Shaping a nanobody against an XRE family regulator

Our target is an XRE family transcriptional regulator from Brevundimonas, possibly a single domain of it: MQAFPQLIAGALREEWGESPSARKAVGLITNANERAVRNWFDGRNGPSGENLVRLIQHSDAVLSAVLRASRRDQLLPAVALMRLKASLQMAIDSLDEAFPSR

Our starting binder is a nanobody of 120 residues: QVQLQESGGGLVQAGGSLRLSCAASGSSISNSVMGWYRQAPGKQRELVAHSFSGDKPNYADSVKGRFTISRDNAKNTVYLQMNSLKPEDTAVYYCNAIIKLASGEWSEYWGQGTQVTVSS

Folding the sequences together gives this model.
């Protein structure tokens, strides 16, 4: 298993990229300062537990990395199904807007 | 092409209120980090408030309790309600958006700014 900071850095880069805008977005989402966020992206430090929860709320990549590292891979299909359900609901909503009943 | 257009600035007496609007075009704000910044003459631009989906908004200490950020996703617009205005709030106010592009990259956009002047 990768060290925790490297695990999270990989997930952040997968979700957000490595640009200054990506780091700014993550800083605003977590209310963390720019140095802390840069250290997360560089794999030098991991986020606190509270900040990890906030990152999971906004990133399936971070959630998946944590599930794999926790040996809870059995939950990944459920995450995929929930994502599919959400996507299908968005498609249904779009159709309802285009073809209003009554 | 993402564009942000601020409106609602002006001159107001201390203790008064203003409501700023930021209309976005070229992308939805539903899944973006929206913020308001301000820059007084000779000073650095500073974050005033920011909002992101599902989370409690955040405010600079100097405006907590006086300013409220809100969104109307149907109008693709973000607002800043400014109450109990003080001369120290005099600045150009800028709308900011950080949005995930179709390429998968996150990109930052700014409006041109709107002047708020609070007279004593």
């Amino acid at each position: 298993m990768q060290a925790f900071p490297q695990l999270i850095a990989g997930a952040l880069r997968e979700e957000w990229g490595e640009s200054p805008s990506a780091r700014k977005a993550v800083g605003l989402i977590t209310n963390a300062n720019e140095r802390a966020v840069r250290n997360w992206f560089d794999g030098r430090n991991g986020p606190s537990g509270e900040n990890l929860v906030r990152l999971i709320q906004h990133s399936d990549a971070v959630l998946s990395a944590v599930l794999r590292a926790s040996r809870r891979d059995q939950l990944l299909p459920a995450v995929a199904l929930m994502r599919l359900k959400a996507s299908l609901q968005m498609a249904i909503d779009s159709l309802d807007e285009a073809f209003p009943s009554r | 092409q993402v564009q942000l257009q601020e409106s609602g600035g002006g001159l107001v007496q201390a203790g008064g209120s203003l409501r700023l609007s930021c209309a976005a075009s070229g992308s939805s704000i539903s899944n973006s980090v929206m913020g308001w910044y301000r820059q007084a003459p000779g000073k650095q631009r500073e974050l005033v408030a920011h909002s992101f989906s599902g989370d409690k908004p955040n405010y600079a200490d100097s405006v907590k309790g006086r300013f409220t950020i809100s969104r109307d996703n149907a109008k693709n617009t973000v607002y800043l309600q400014m109450n109990s205005l003080k001369p120290e709030d005099t600045a150009v106010y800028y709308c900011n958006a950080i949005i995930k592009l179709a390429s998968g990259e996150w990109s930052e956009y700014w409006g041109q700014g709107t002047q708020v002047t609070v007279s004593s």

Residues are numbered sequentially along each chain, with no antibody numbering scheme. Every structure here is a computer model, and every effect on binding is predicted from those models rather than measured.

The nanobody starts out on a mostly helical surface. Its V33, H50, F52 and I98 cover a stretch of target helix that presents S21, K24, A25, L28 and I29, while its W106 lies against target W16. Polar contacts surround this patch. Binder Y37 hydrogen-bonds to target K24, and binder D55, K100 and E108 form salt bridges with target R54, E15 and K24, respectively. Each variant is built on the running best and compared with it.

1. Variant S53T has a predicted affinity similar to that of the running best, our starting design. This CDR2 serine only grazes target H58, and threonine does the same. The extra methyl group seems to find nothing to do, so we keep serine.

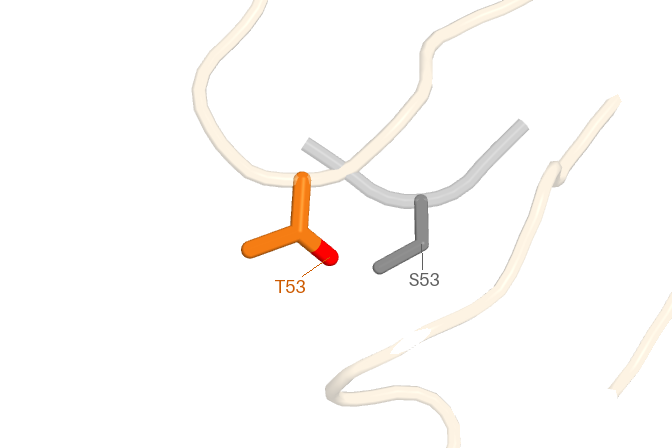
S53T, with no target residue near enough to draw; close-ups show old side chains in gray, new ones in orange and target residues in blue. Dashes in these pictures mark polar contacts in a single prediction; a bond that most other predictions lack is treated as absent in the text.

2. Within the binder, I98T sharply decreases predicted affinity for the target. The CDR3 isoleucine rests against target S21, K24 and A25, whereas the threonine variant cannot be placed reliably. A smaller, more polar side chain probably covers this part of the helix poorly. Isoleucine stays.

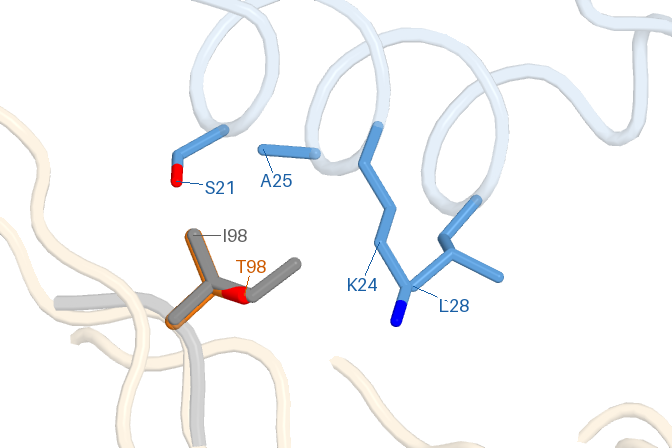
I98T overlaid on the earlier pose, with target S21, K24, A25 and L28.

3. If you make D55T in CDR2, predicted binding stays put. Aspartate has a salt bridge to target R54 and a hydrogen bond to target H58, and threonine trades both for simple packing against H58. The charge pair appears dispensable, perhaps because water competes for it. Without a gain, the running best stands.

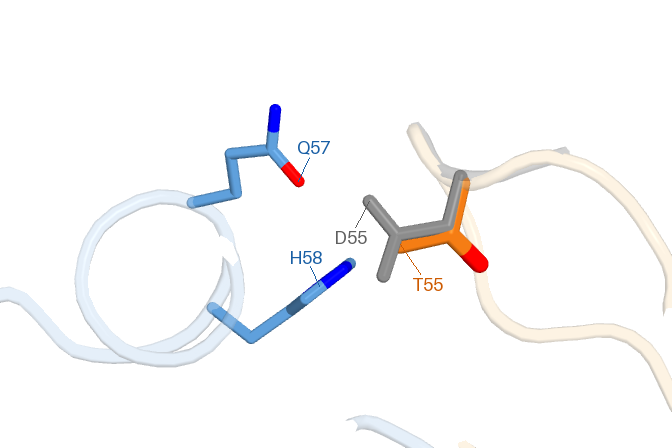
D55T and the old side chain in the new pose, with target Q57 and H58.

4. The predicted change in binding for W106E is a decrease. In CDR3, tryptophan lies against target W16; with glutamate, the model settles on no dependable arrangement. Losing the aromatic surface is a likely cause, and a negative charge near target E15 may add to it. We keep tryptophan.

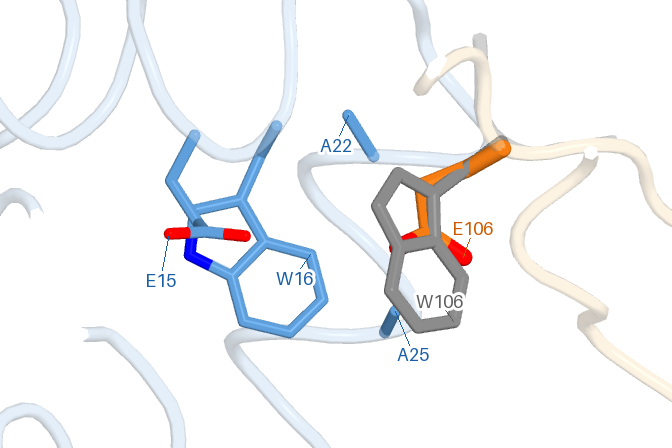
W106E overlaid on the earlier pose, with target E15, W16, A22 and A25.

5. Variant N96Y+W106F has lower predicted affinity than the running best. Before these CDR3 substitutions, N96 brushes target K24 and W106 contacts target W16. Afterward, the pose is uncertain. Tyrosine could crowd the interface, or phenylalanine could cover too little; this pair cannot tell us which. Neither is kept.

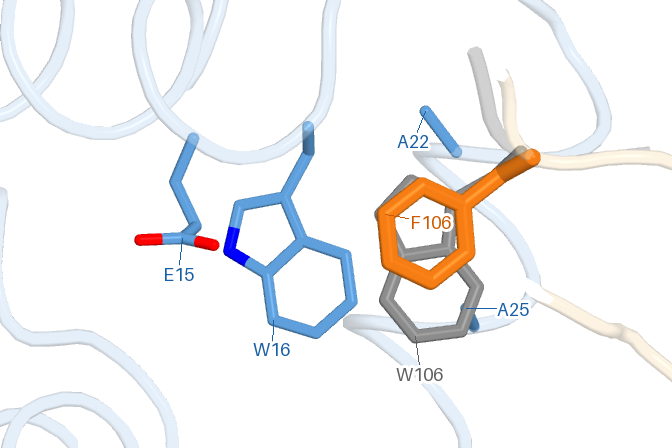
The W106F substitution overlaid on the earlier pose, with target E15, W16, A22 and A25.

6. Within the binder, D55Y+I98E decreases predicted affinity. No reliable pose remains to replace the contacts of D55 with target R54 and H58, or of I98 with the target helix. Given I98T, a charge in place of isoleucine is a reasonable suspect, but the bulky tyrosine may contribute. We drop both.

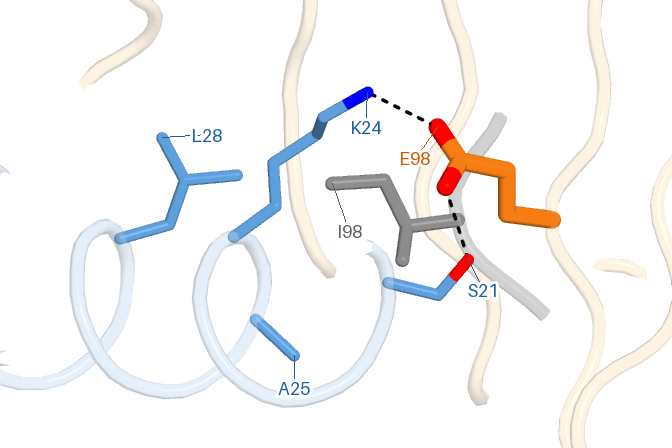
The I98E substitution with target S21, K24, A25 and L28.

7. If you make V33L+I98P, predicted binding goes far down. V33 in CDR1 normally meets target A25, L28 and I29, next to the patch under I98, and the variant has no trustworthy pose. Proline may distort the start of CDR3, while leucine may fit differently from valine. We cannot divide the blame, and we keep neither.

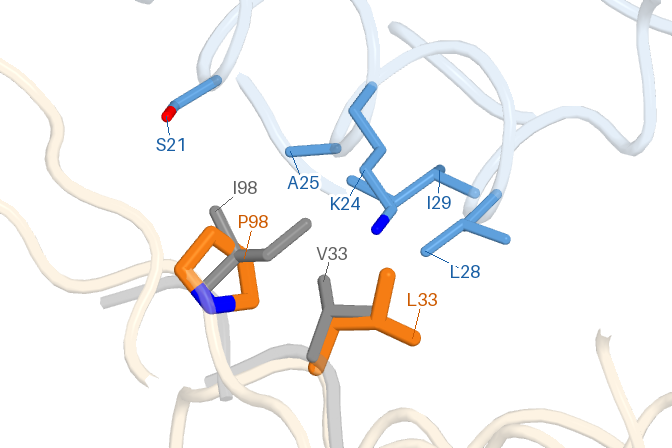
V33L+I98P overlaid on the earlier pose, with target S21, K24, A25, L28 and I29.

8. For F52M+W106F, the prediction is essentially no change in binding. Methionine in CDR2 preserves the contact with target I29 and adds one with target H58, and phenylalanine still meets target W16. A smaller aromatic can apparently serve at 106. That points toward N96Y as the trouble in variant 5, unless methionine is compensating here. The running best is unchanged.

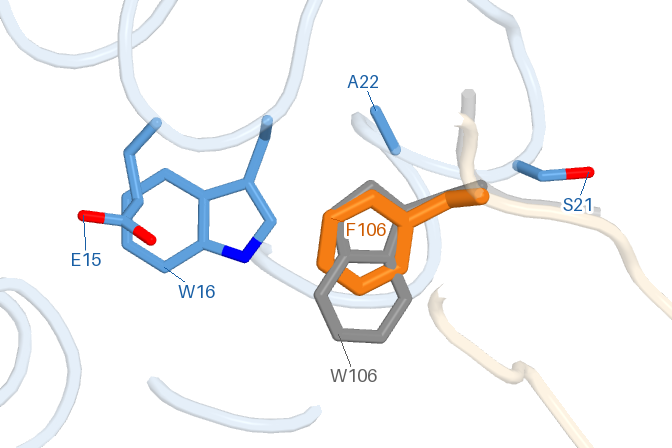
W106F and the old side chain in the new pose, with target E15, W16, S21 and A22.

9. Variant N58K is similar to the running best in predicted affinity. The CDR2 asparagine only skims target N31. Lysine brings its positive charge close to target R54, also positive, and picks up no favorable contact. Any repulsion seems mild, but asparagine stays.

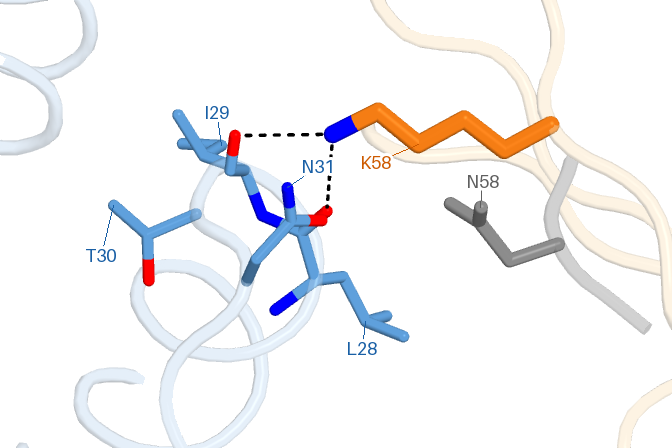
N58K with target L28, I29, T30 and N31.

10. Within the binder, D55S does not appreciably alter predicted affinity. Serine gives up the salt bridge to target R54 but retains a hydrogen bond to target H58, and binder S53 gains a backbone hydrogen bond to that histidine. As with threonine, a small neutral residue seems sufficient. We continue with aspartate.

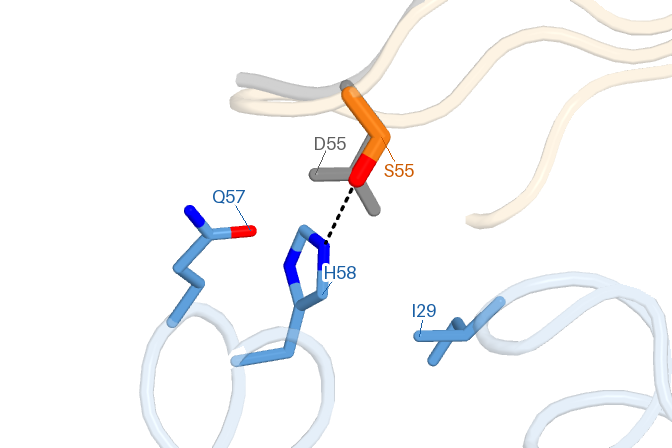
D55S and the old side chain in the new pose, with target I29, Q57 and H58.

11. If you make S30R, predicted binding goes up. This CDR1 serine has no persistent target contact, but arginine reaches another helix, lying against target Q89 and forming a salt bridge with target D93. Nearby, binder S28 now touches and hydrogen-bonds to D93, and the backbone of binder G26 hydrogen-bonds to target E97. Binder H50 loses its hydrogen bond to the target L28 backbone, a cost the wider interface apparently outweighs. This becomes the running best.

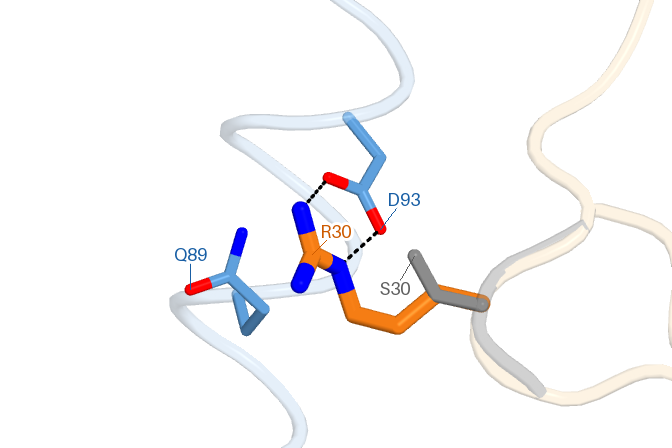
S30R and the old side chain in the new pose, with target Q89 and D93.

12. The predicted change in binding for V33I is negligible. Isoleucine meets the same target residues as valine, A25, L28 and I29, while binder I98 loses touch with target S21. There seems to be room for the extra carbon but little reward for it. The running best still carries S30R alone.

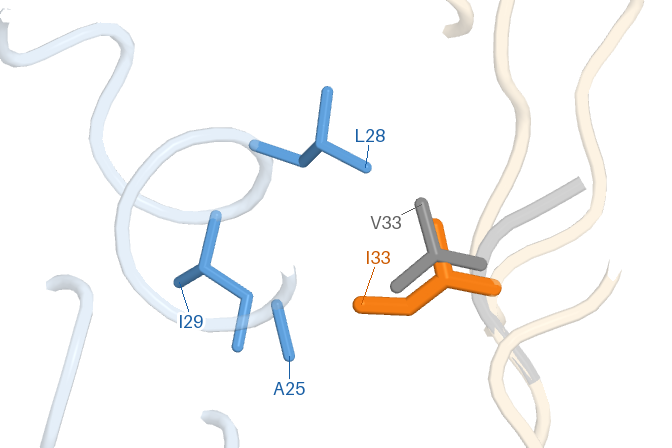
V33I with target A25, L28 and I29.

13. Variant F52Y has about the same predicted affinity as the running best. In this background phenylalanine contacts both target I29 and H58, and so does tyrosine. The added hydroxyl makes no new hydrogen bond to the target, which may explain the tie. We keep phenylalanine.

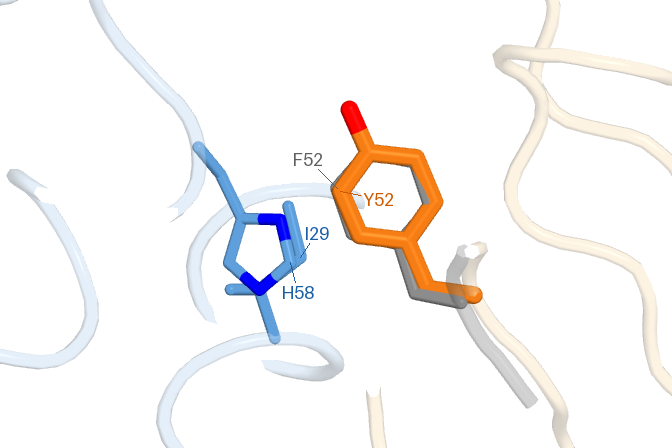
F52Y with target I29 and H58.

14. Within the binder, N31F+V33I increases predicted affinity. In CDR1, asparagine hardly reaches target M90, whereas phenylalanine settles against target A86, Q89 and M90. Position 33 keeps its partners. Binder S28 gains contact with target M90 and binder F52 with target L28, while binder I98 again leaves target S21. Since V33I alone is neutral, the gain probably comes from the ring covering nonpolar surface. Both substitutions join the running best.

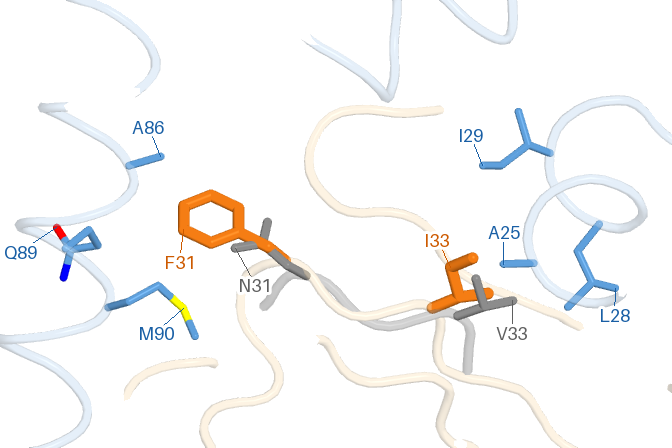
N31F+V33I with target A25, L28, I29, A86, Q89 and M90.

15. If you make D55N+E108T, predicted binding drops steeply, and the pose becomes unreliable. Beforehand, D55 contacts target H58, while E108 in CDR3 packs and forms a salt bridge with target K24 and makes a backbone hydrogen bond to target S21. Position 55 tolerates small neutral residues in the starting design, so losing the partner for K24 is the likelier cause, though neither substitution is tested alone. Both are discarded.

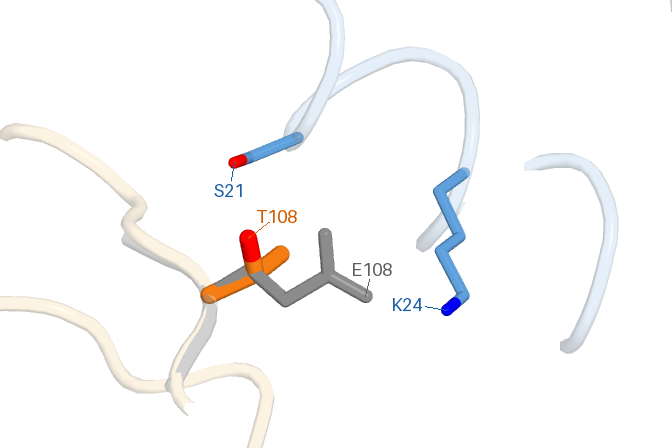
The E108T substitution overlaid on the earlier pose, with target S21 and K24.

16. The predicted change in binding for N58R is an increase. Asparagine has no lasting contact here, but arginine hydrogen-bonds to the backbone of target L28 and I29 and rests against target N31. Like the earlier lysine, it sits near positive target R54. Its broad guanidinium group can donate hydrogen bonds in several directions, which may explain why it gains where lysine does not, although the background also differs. We carry N58R forward.

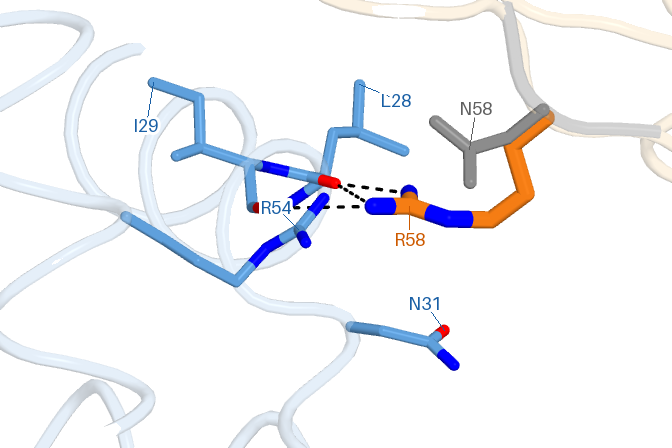
N58R with target L28, I29, N31 and R54.

17. Variant R30M has far lower predicted affinity than the running best. Methionine still lies against target Q89 but cannot form the salt bridge to target D93. Binder S28 also loses target M90, and binder F31 loses target A86. Length alone seems insufficient, and the charge pair probably steadies this whole stretch of CDR1. Arginine stays.

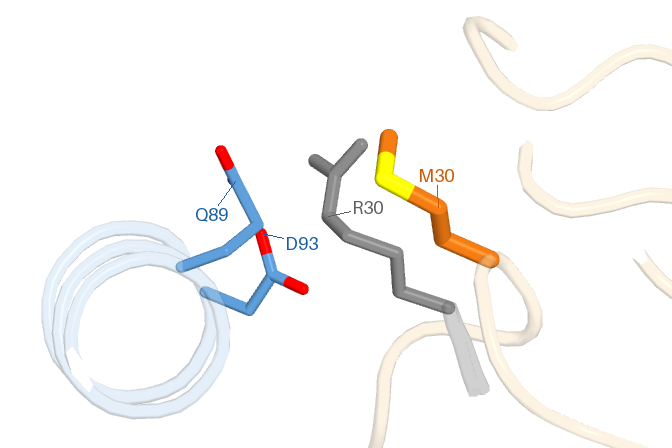
R30M with target Q89 and D93.

18. Within the binder, I33R+G104K greatly decreases predicted affinity. Arginine touches target L28 in place of isoleucine's contacts with target A25 and I29. In CDR3, glycine just brushes target E15, while lysine contacts target E14 and G17 without forming a salt bridge. Binder D55 also loses its bridge to target R54. Putting a charge on the nonpolar patch is a plausible cause, but replacing a flexible glycine could matter too. We keep neither.

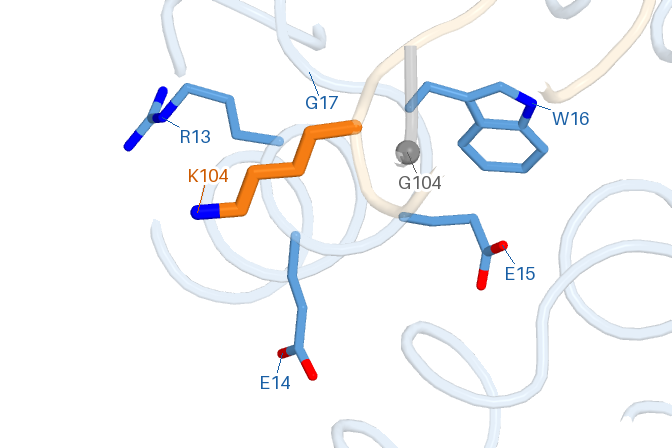
G104K and the old side chain in the new pose, with target R13, E14, E15, W16 and G17.

The best design overall is therefore variant 16, carrying S30R+N31F+V33I+N58R. It has a confidently modelled interface and is predicted to bind far better than the start: QVQLQESGGGLVQAGGSLRLSCAASGSSIRFSIMGWYRQAPGKQRELVAHSFSGDKPRYADSVKGRFTISRDNAKNTVYLQMNSLKPEDTAVYYCNAIIKLASGEWSEYWGQGTQVTVSS

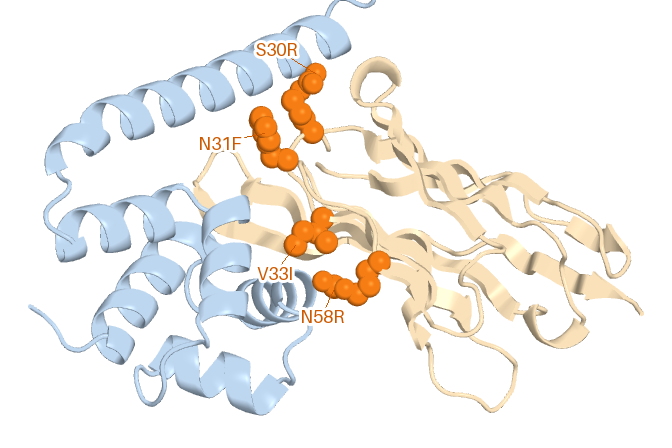
The final complex, with the target in pale blue, the binder in pale orange and side chains that differ from the start as orange spheres.

So what does this target want? The predictions favor a nonpolar core over target A25, L28 and I29, with valine or isoleucine at binder 33 and isoleucine at 98. Binder 52 accepts phenylalanine, tyrosine or, in one paired test, methionine. An aromatic at binder 106 suits target W16, and glutamate at 108 appears worth keeping opposite target K24.

The predicted gains come from positions that initially do little. Arginine at binder 30 pairs with target D93, phenylalanine at 31 covers target A86 and M90, and arginine at 58 bonds to the backbone of target L28 and I29. By contrast, binder 53 and 55 tolerate the small polar replacements tested singly, so salt bridges are not all equally valuable.

The predictions argue against a polar residue at binder 98, glutamate at 106 and losing the positive charge at 30. On the weaker evidence of paired substitutions, they also discourage a charge at 33, a bulky ring at 96 and proline at 98.